# Redesigning a nanobody against an alkylhydroperoxidase

Our target was an alkylhydroperoxidase from Pseudonocardiaceae: MLDPGKGAAFTALGELAKAAEENSSLSSGLRELIKLRCSQLNGCEYCVRLHSAHREEAPELFDNLPEWRTHPAFTGRERAALALAEAVTLVHAGQVSRPLLEAAMREFGEAGTRELLWIAIVINSYNRLAISTRFA

We began with this nanobody, numbered sequentially along its chain: QVQLVESGGGLVRTGGSLRLSCAASGSNFLHLVTKWYRQAPGLQREWIATIHPFGSLAYASSVEGRFTGSRENEETVYLYLNNLEPEDTAVYYCEVEDIKEDESYWGQGTQVTVSS

Every structure and binding outcome here was computed, and none was measured.

## Leucine 30 to phenylalanine, lysine 100 to proline

In the first round, this pair of swaps was predicted to reduce affinity, so our starting design remained the parent, the best design so far. In CDR1, Phe30 kept leucine's contacts and added the target's Pro4. In CDR3, Pro100 settled against the target's Tyr46 and Phe135. But the binder's Lys35 lost its salt bridge to target Glu56, and its His31 lost a hydrogen bond to target Ala136. Those polar losses may have outweighed the extra packing.

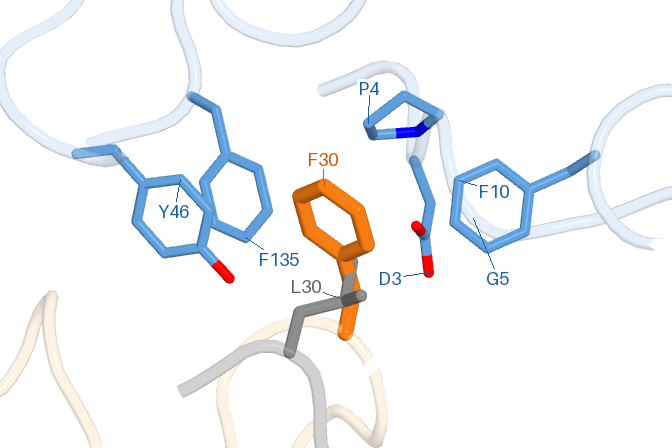
Leucine 30 to phenylalanine near target Pro4, Phe10, Tyr46 and Phe135, with the old side chain gray, the new one orange and target residues blue. Only one of the repeated predictions is pictured each time, with dashes for its possible hydrogen bonds; the text goes by what most predictions agree on, which may be fewer bonds.

## Histidine 52 to aspartate, glycine 55 to alanine

Under these CDR2 swaps, predicted affinity moved upward, and the variant became the parent. His52 had hydrogen-bonded to the target's Glu32 and leaned on its Leu50. Asp52 kept Leu50 and formed a hydrogen bond to target His54, which perhaps compensated for sitting near the like charge of Glu32. Position 55 made no steady contact before or after, but we could not divide the credit between the swaps.

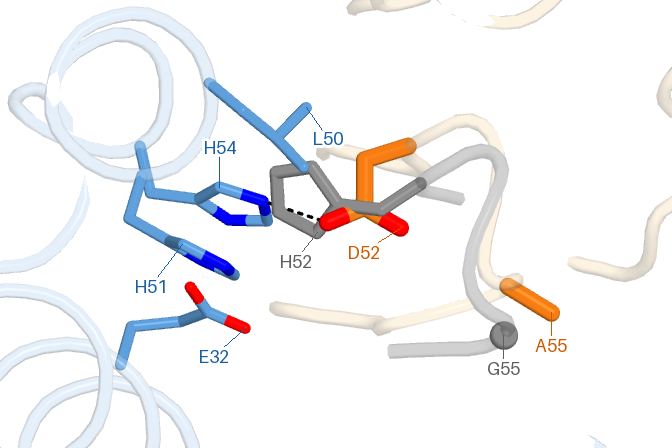
Histidine 52 to aspartate and glycine 55 to alanine, with target Glu32, Leu50, His51 and His54.

## Phenylalanine 54 to isoleucine

Looking at this swap, the computed binding verdict was neutral, and we kept the parent. The binder's Phe54 had lain against the target's Phe10, Tyr46, Leu50 and Tyr126. Isoleucine gave up Phe10 and Tyr46 but picked up His51. Apparently this greasy patch did not require an aromatic partner.

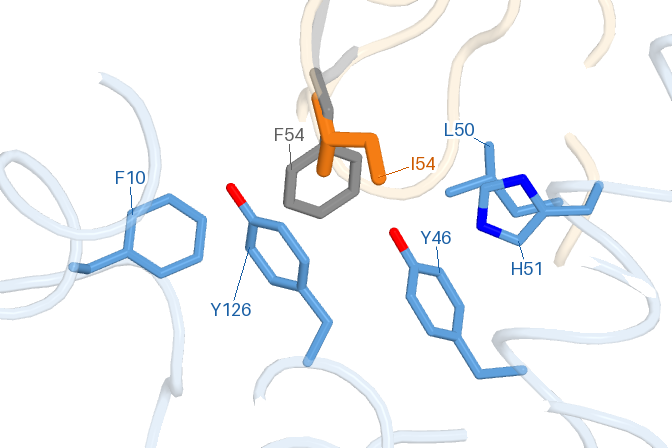
Phenylalanine 54 to isoleucine among target Phe10, Tyr46, Leu50, His51 and Tyr126.

## Phenylalanine 54 to histidine, isoleucine 99 to arginine

Given these swaps, the variant was expected to fall far short of the parent, and it was dropped. It could not be placed reliably on the target, so we had no new contacts to read. The binder's Ile99 had rested on target Tyr46, Arg49 and Leu50, and arginine would bring positive charge beside Arg49. Histidine would also make position 54 more polar. Either could have done the damage.

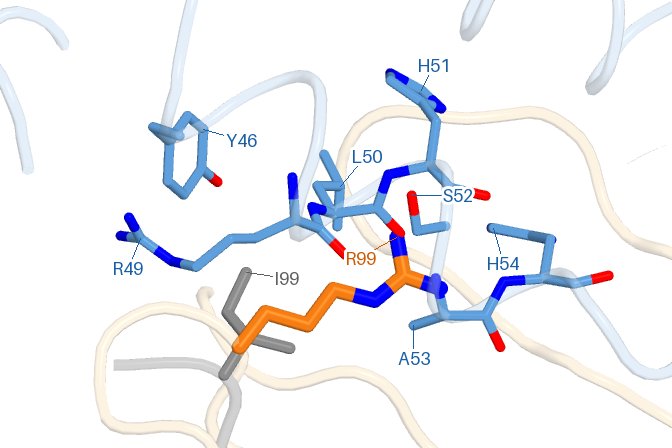
Isoleucine 99 to arginine, overlaid on the parent's pose near target Tyr46, Arg49 and Leu50.

## Aspartate 52 to glutamate

For the modelled complex, this was a strongly affinity-reducing swap, and Asp52 stayed. Glutamate kept the same neighbors and even added a hydrogen bond to target His51, while the binder's framework Trp47 lost touch with target Glu56. The contacts hardly explained so large a drop. Perhaps the longer side chain held its charge less comfortably beside target Glu32.

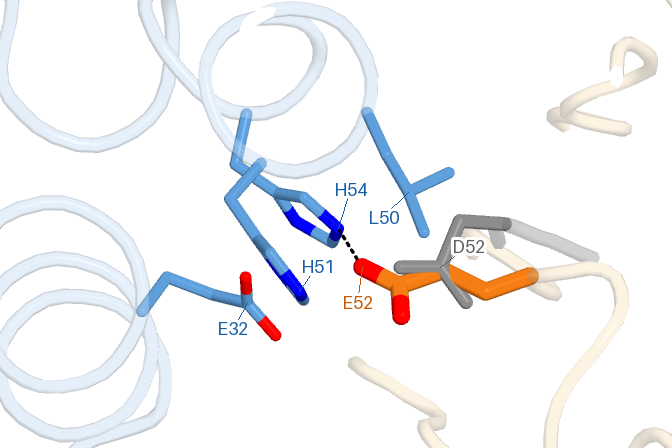
Aspartate 52 to glutamate beside target Glu32, Leu50, His51 and His54.

## Leucine 30 to phenylalanine, glutamate 97 to isoleucine

With this pair, predicted affinity barely moved, and the parent stood. Leu30 had touched target Phe135 and made a backbone hydrogen bond to target Tyr46, whereas Phe30 only grazed Tyr46. The binder's His31 traded its bond to target Ala136 for one to Tyr46. In CDR3, position 97 just brushed target Ala53 with either side chain. Gains and losses seemed to cancel.

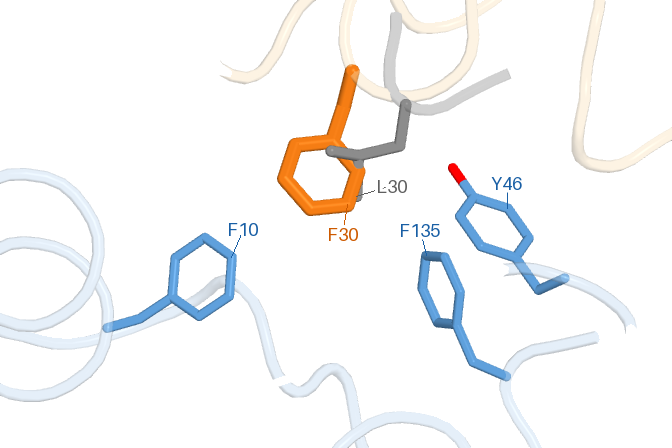
Leucine 30 to phenylalanine near target Phe10, Tyr46 and Phe135.

## Isoleucine 99 to proline

Here the computed verdict was strongly unfavorable, so we retained Ile99. Proline preserved the backbone hydrogen bond to target Arg49 and the contact with Tyr46, but no longer packed against Arg49 or Leu50. The binder's Leu30 also lost its hold on target Tyr46 and Phe135. Isoleucine's side chain probably both covered this surface and helped seat CDR1.

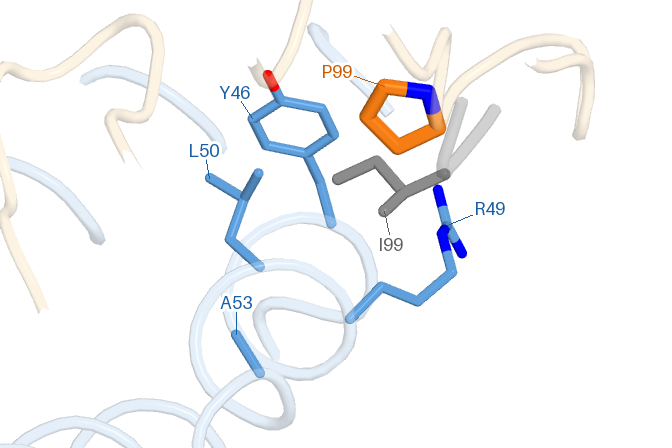
Isoleucine 99 to proline beside target Tyr46, Arg49, Leu50 and Ala53.

## Phenylalanine 54 to leucine

Given leucine here, the variant was expected to surpass the parent, and it took over. Leu54 stayed against the target's Leu50 and Tyr126 while letting go of Phe10 and Tyr46. Notice that the prediction improved with fewer contacts. Leucine's shape may have fitted better than either the ring or isoleucine, though the contacts alone did not show why.

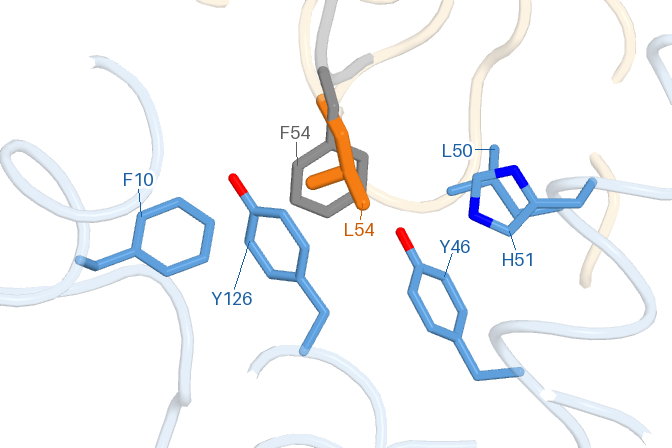
Phenylalanine 54 to leucine among target Phe10, Tyr46, Leu50, His51 and Tyr126.

## Isoleucine 99 to aspartate

This swap was predicted to reduce affinity sharply, and we set it aside. No dependable binding geometry emerged. You might have expected aspartate to pair with the target's Arg49, but isoleucine had also been covering its Tyr46 and Leu50. As with proline, losing that hydrophobic reach was a likely cost.

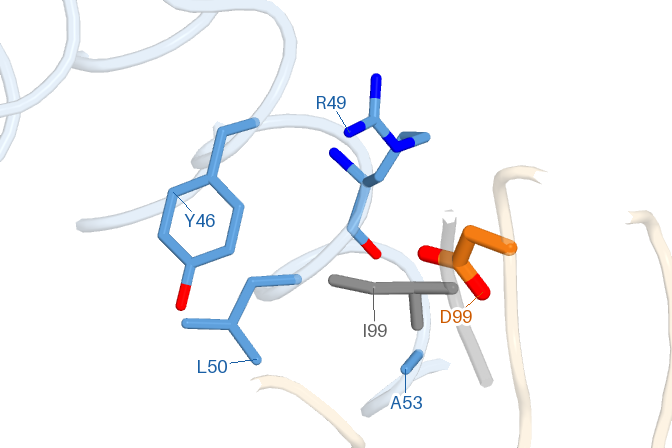
Isoleucine 99 to aspartate, overlaid on the parent's pose near target Tyr46, Arg49, Leu50 and Ala53.

## Alanine 58 to serine

Under this CDR2 swap, modelled affinity rose, giving us a new parent. Ala58 had touched target Glu57, whereas Ser58 lay against target His54 and hydrogen-bonded to it. The binder's Tyr59 and Ser61 gained backbone hydrogen bonds to target Ser28 and Glu57, respectively, and its Leu54 reached target Phe10. One small hydroxyl seemed to settle the whole stretch.

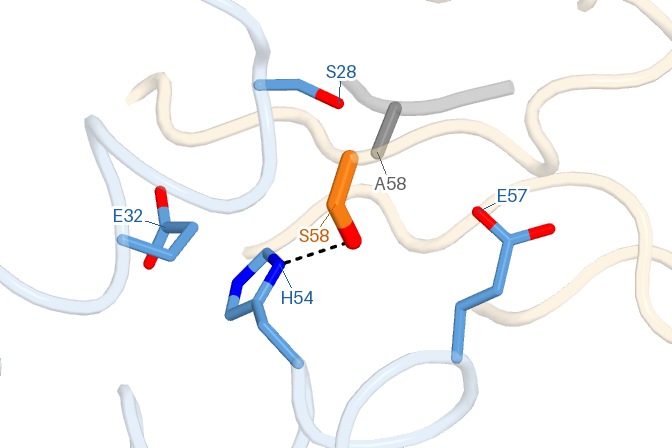
Alanine 58 to serine near target Ser28, Glu32, His54 and Glu57.

## Histidine 31 to leucine, threonine 50 to aspartate

For this pair, the predicted verdict was heavily unfavorable, and neither swap was kept. The complex was too uncertain to interpret. The binder's His31 had nestled against target Tyr46 and Phe135 and bonded to the backbone of Ala136, which a leucine side chain cannot do. Its Thr50 had touched target His54, and aspartate there would add charge near the binder's Asp52. We could not tell which mattered more.

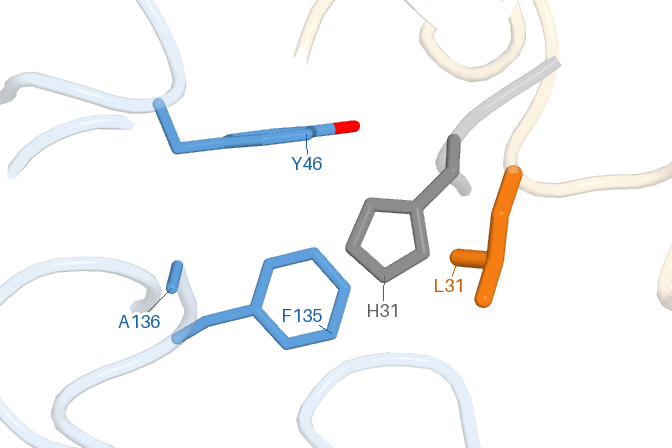
Histidine 31 to leucine, overlaid on the parent's pose near target Tyr46, Phe135 and Ala136.

## Glutamate 97 to leucine

This variant was expected to roughly equal the parent, which stayed in place. Glu97 had no steady partner, and leucine only skimmed target Ala53. The binder's Ser61 and Glu64 lost hydrogen bonds to target Glu57 and Ser28, respectively, with little net effect. Position 97 appeared too peripheral for a greasy side chain to help.

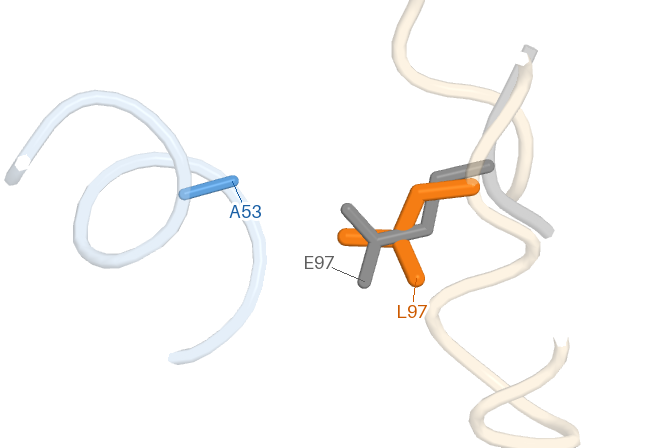
Glutamate 97 to leucine near target Ala53.

## Proline 53 to glycine

In the modelled complex, this CDR2 swap enhanced affinity, and we carried it forward. Proline had pressed against target Leu50, while glycine scarcely reached it, so contacts did not explain the gain. Possibly a freer backbone let the binder's Asp52 and Leu54 sit more comfortably.

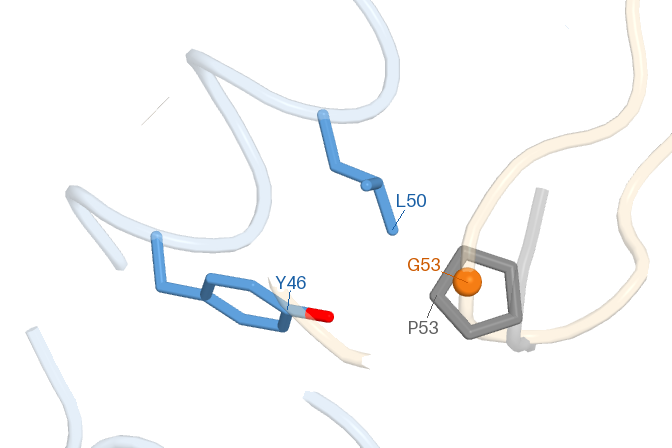
Proline 53 to glycine near target Tyr46 and Leu50.

## Aspartate 52 to tyrosine, serine 58 to aspartate

Under these swaps, predicted affinity fell steeply, and the parent was unchanged. We obtained no trustworthy pose. Both original residues had hydrogen-bonded to target His54. Tyrosine may have crowded that site, and Asp58 may have been repelled by the target's Glu32 or Glu57, but this round could not separate the effects.

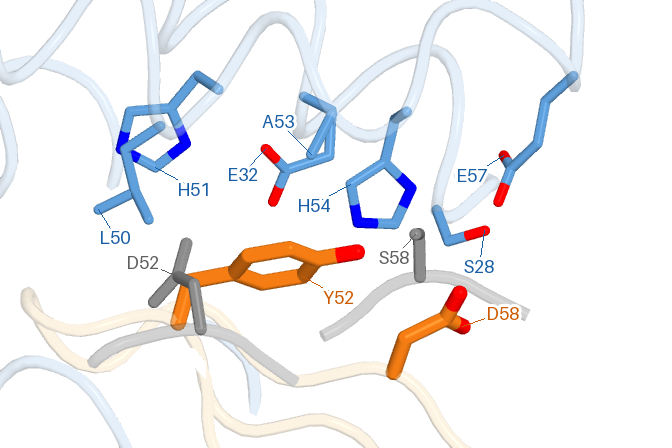
Aspartate 52 to tyrosine and serine 58 to aspartate, overlaid on the parent's pose near target Glu32, Leu50, His54 and Glu57.

## Glycine 53 to phenylalanine

Looking at this swap, the computed verdict was unfavorable, so glycine remained. For all its size, the ring made only glancing contact with the target's Phe10, Tyr46 and Leu50. Together with the proline result, this suggested that backbone freedom mattered more here than bulk.

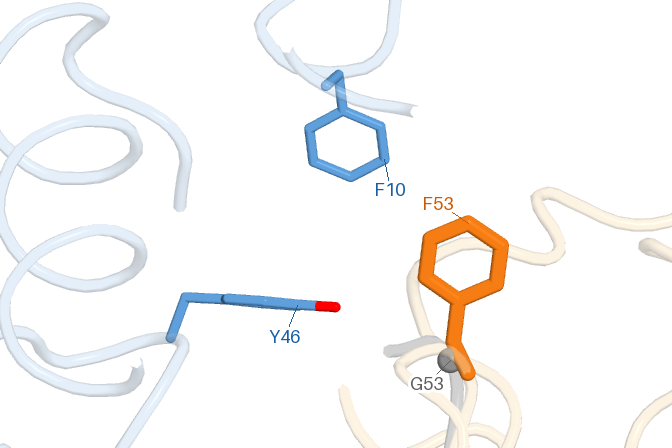
Glycine 53 to phenylalanine near target Phe10 and Tyr46.

## Aspartate 52 to isoleucine

Given this swap, the variant was expected to fall short of the parent, and it was not kept. Isoleucine still touched target Leu50 and His54 and removed the like charge beside Glu32, but lost the hydrogen bond to His54. The binder's Leu54 also slid away from target Phe10, Leu50 and Tyr126 toward Gly14. The short aspartate had probably helped hold the loop in position.

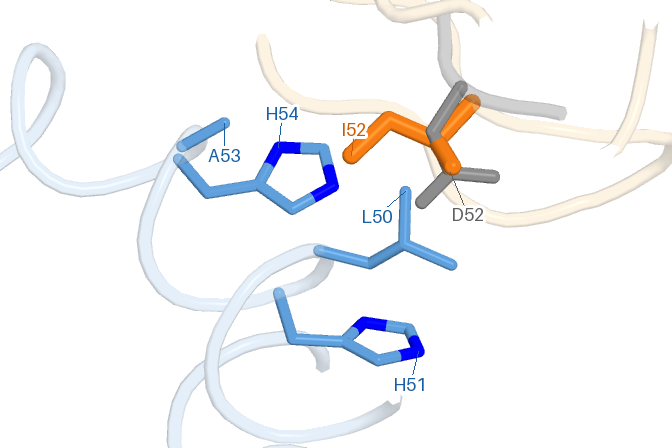
Aspartate 52 to isoleucine beside target Leu50, His51, Ala53 and His54.

## What this target wants from a binder

Our best design carried Asp52, Gly53, Leu54, Ala55 and Ser58, all in CDR2. It had a confidently modelled interface and was predicted to bind far better than the starting nanobody.

Here was its sequence: QVQLVESGGGLVRTGGSLRLSCAASGSNFLHLVTKWYRQAPGLQREWIATIDGLASLSYASSVEGRFTGSRENEETVYLYLNNLEPEDTAVYYCEVEDIKEDESYWGQGTQVTVSS

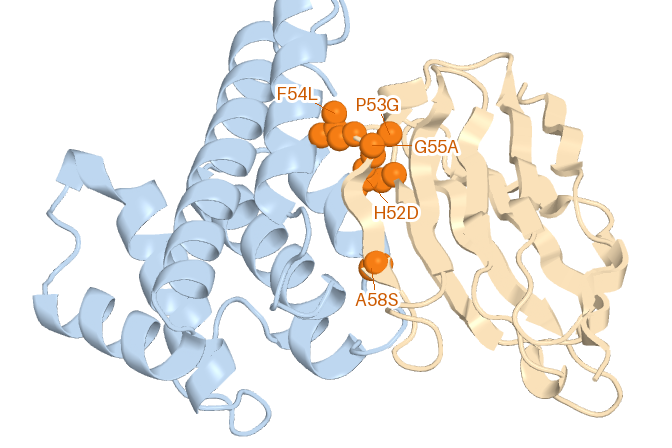
The final complex, with the target pale blue, the binder pale orange and the side chains that differ from the start as orange spheres.

So what did the predictions favor? They favored hydrophobic side chains of moderate size on the target's greasy surface: leucine at binder position 54 against Phe10, Leu50 and Tyr126, and isoleucine at 99 against Tyr46, Arg49 and Leu50. For the target's His54, they favored short hydrogen-bonding partners, aspartate at 52 and serine at 58, with a flexible glycine at 53. Ala55 was never tested alone.

Around that core, the best model retained the binder's Leu30 and His31 against target Tyr46 and Phe135, and the salt bridge from binder Lys35 to target Glu56. Greasier residues at 97 brought no evident benefit, nor did the pairs containing phenylalanine at 30.

Above all, the predictions argued against proline or aspartate at binder position 99, glutamate or isoleucine at 52, and proline or phenylalanine at 53. On this target, extra contacts were a poor guide, and side chains of the right length and shape seemed to matter more.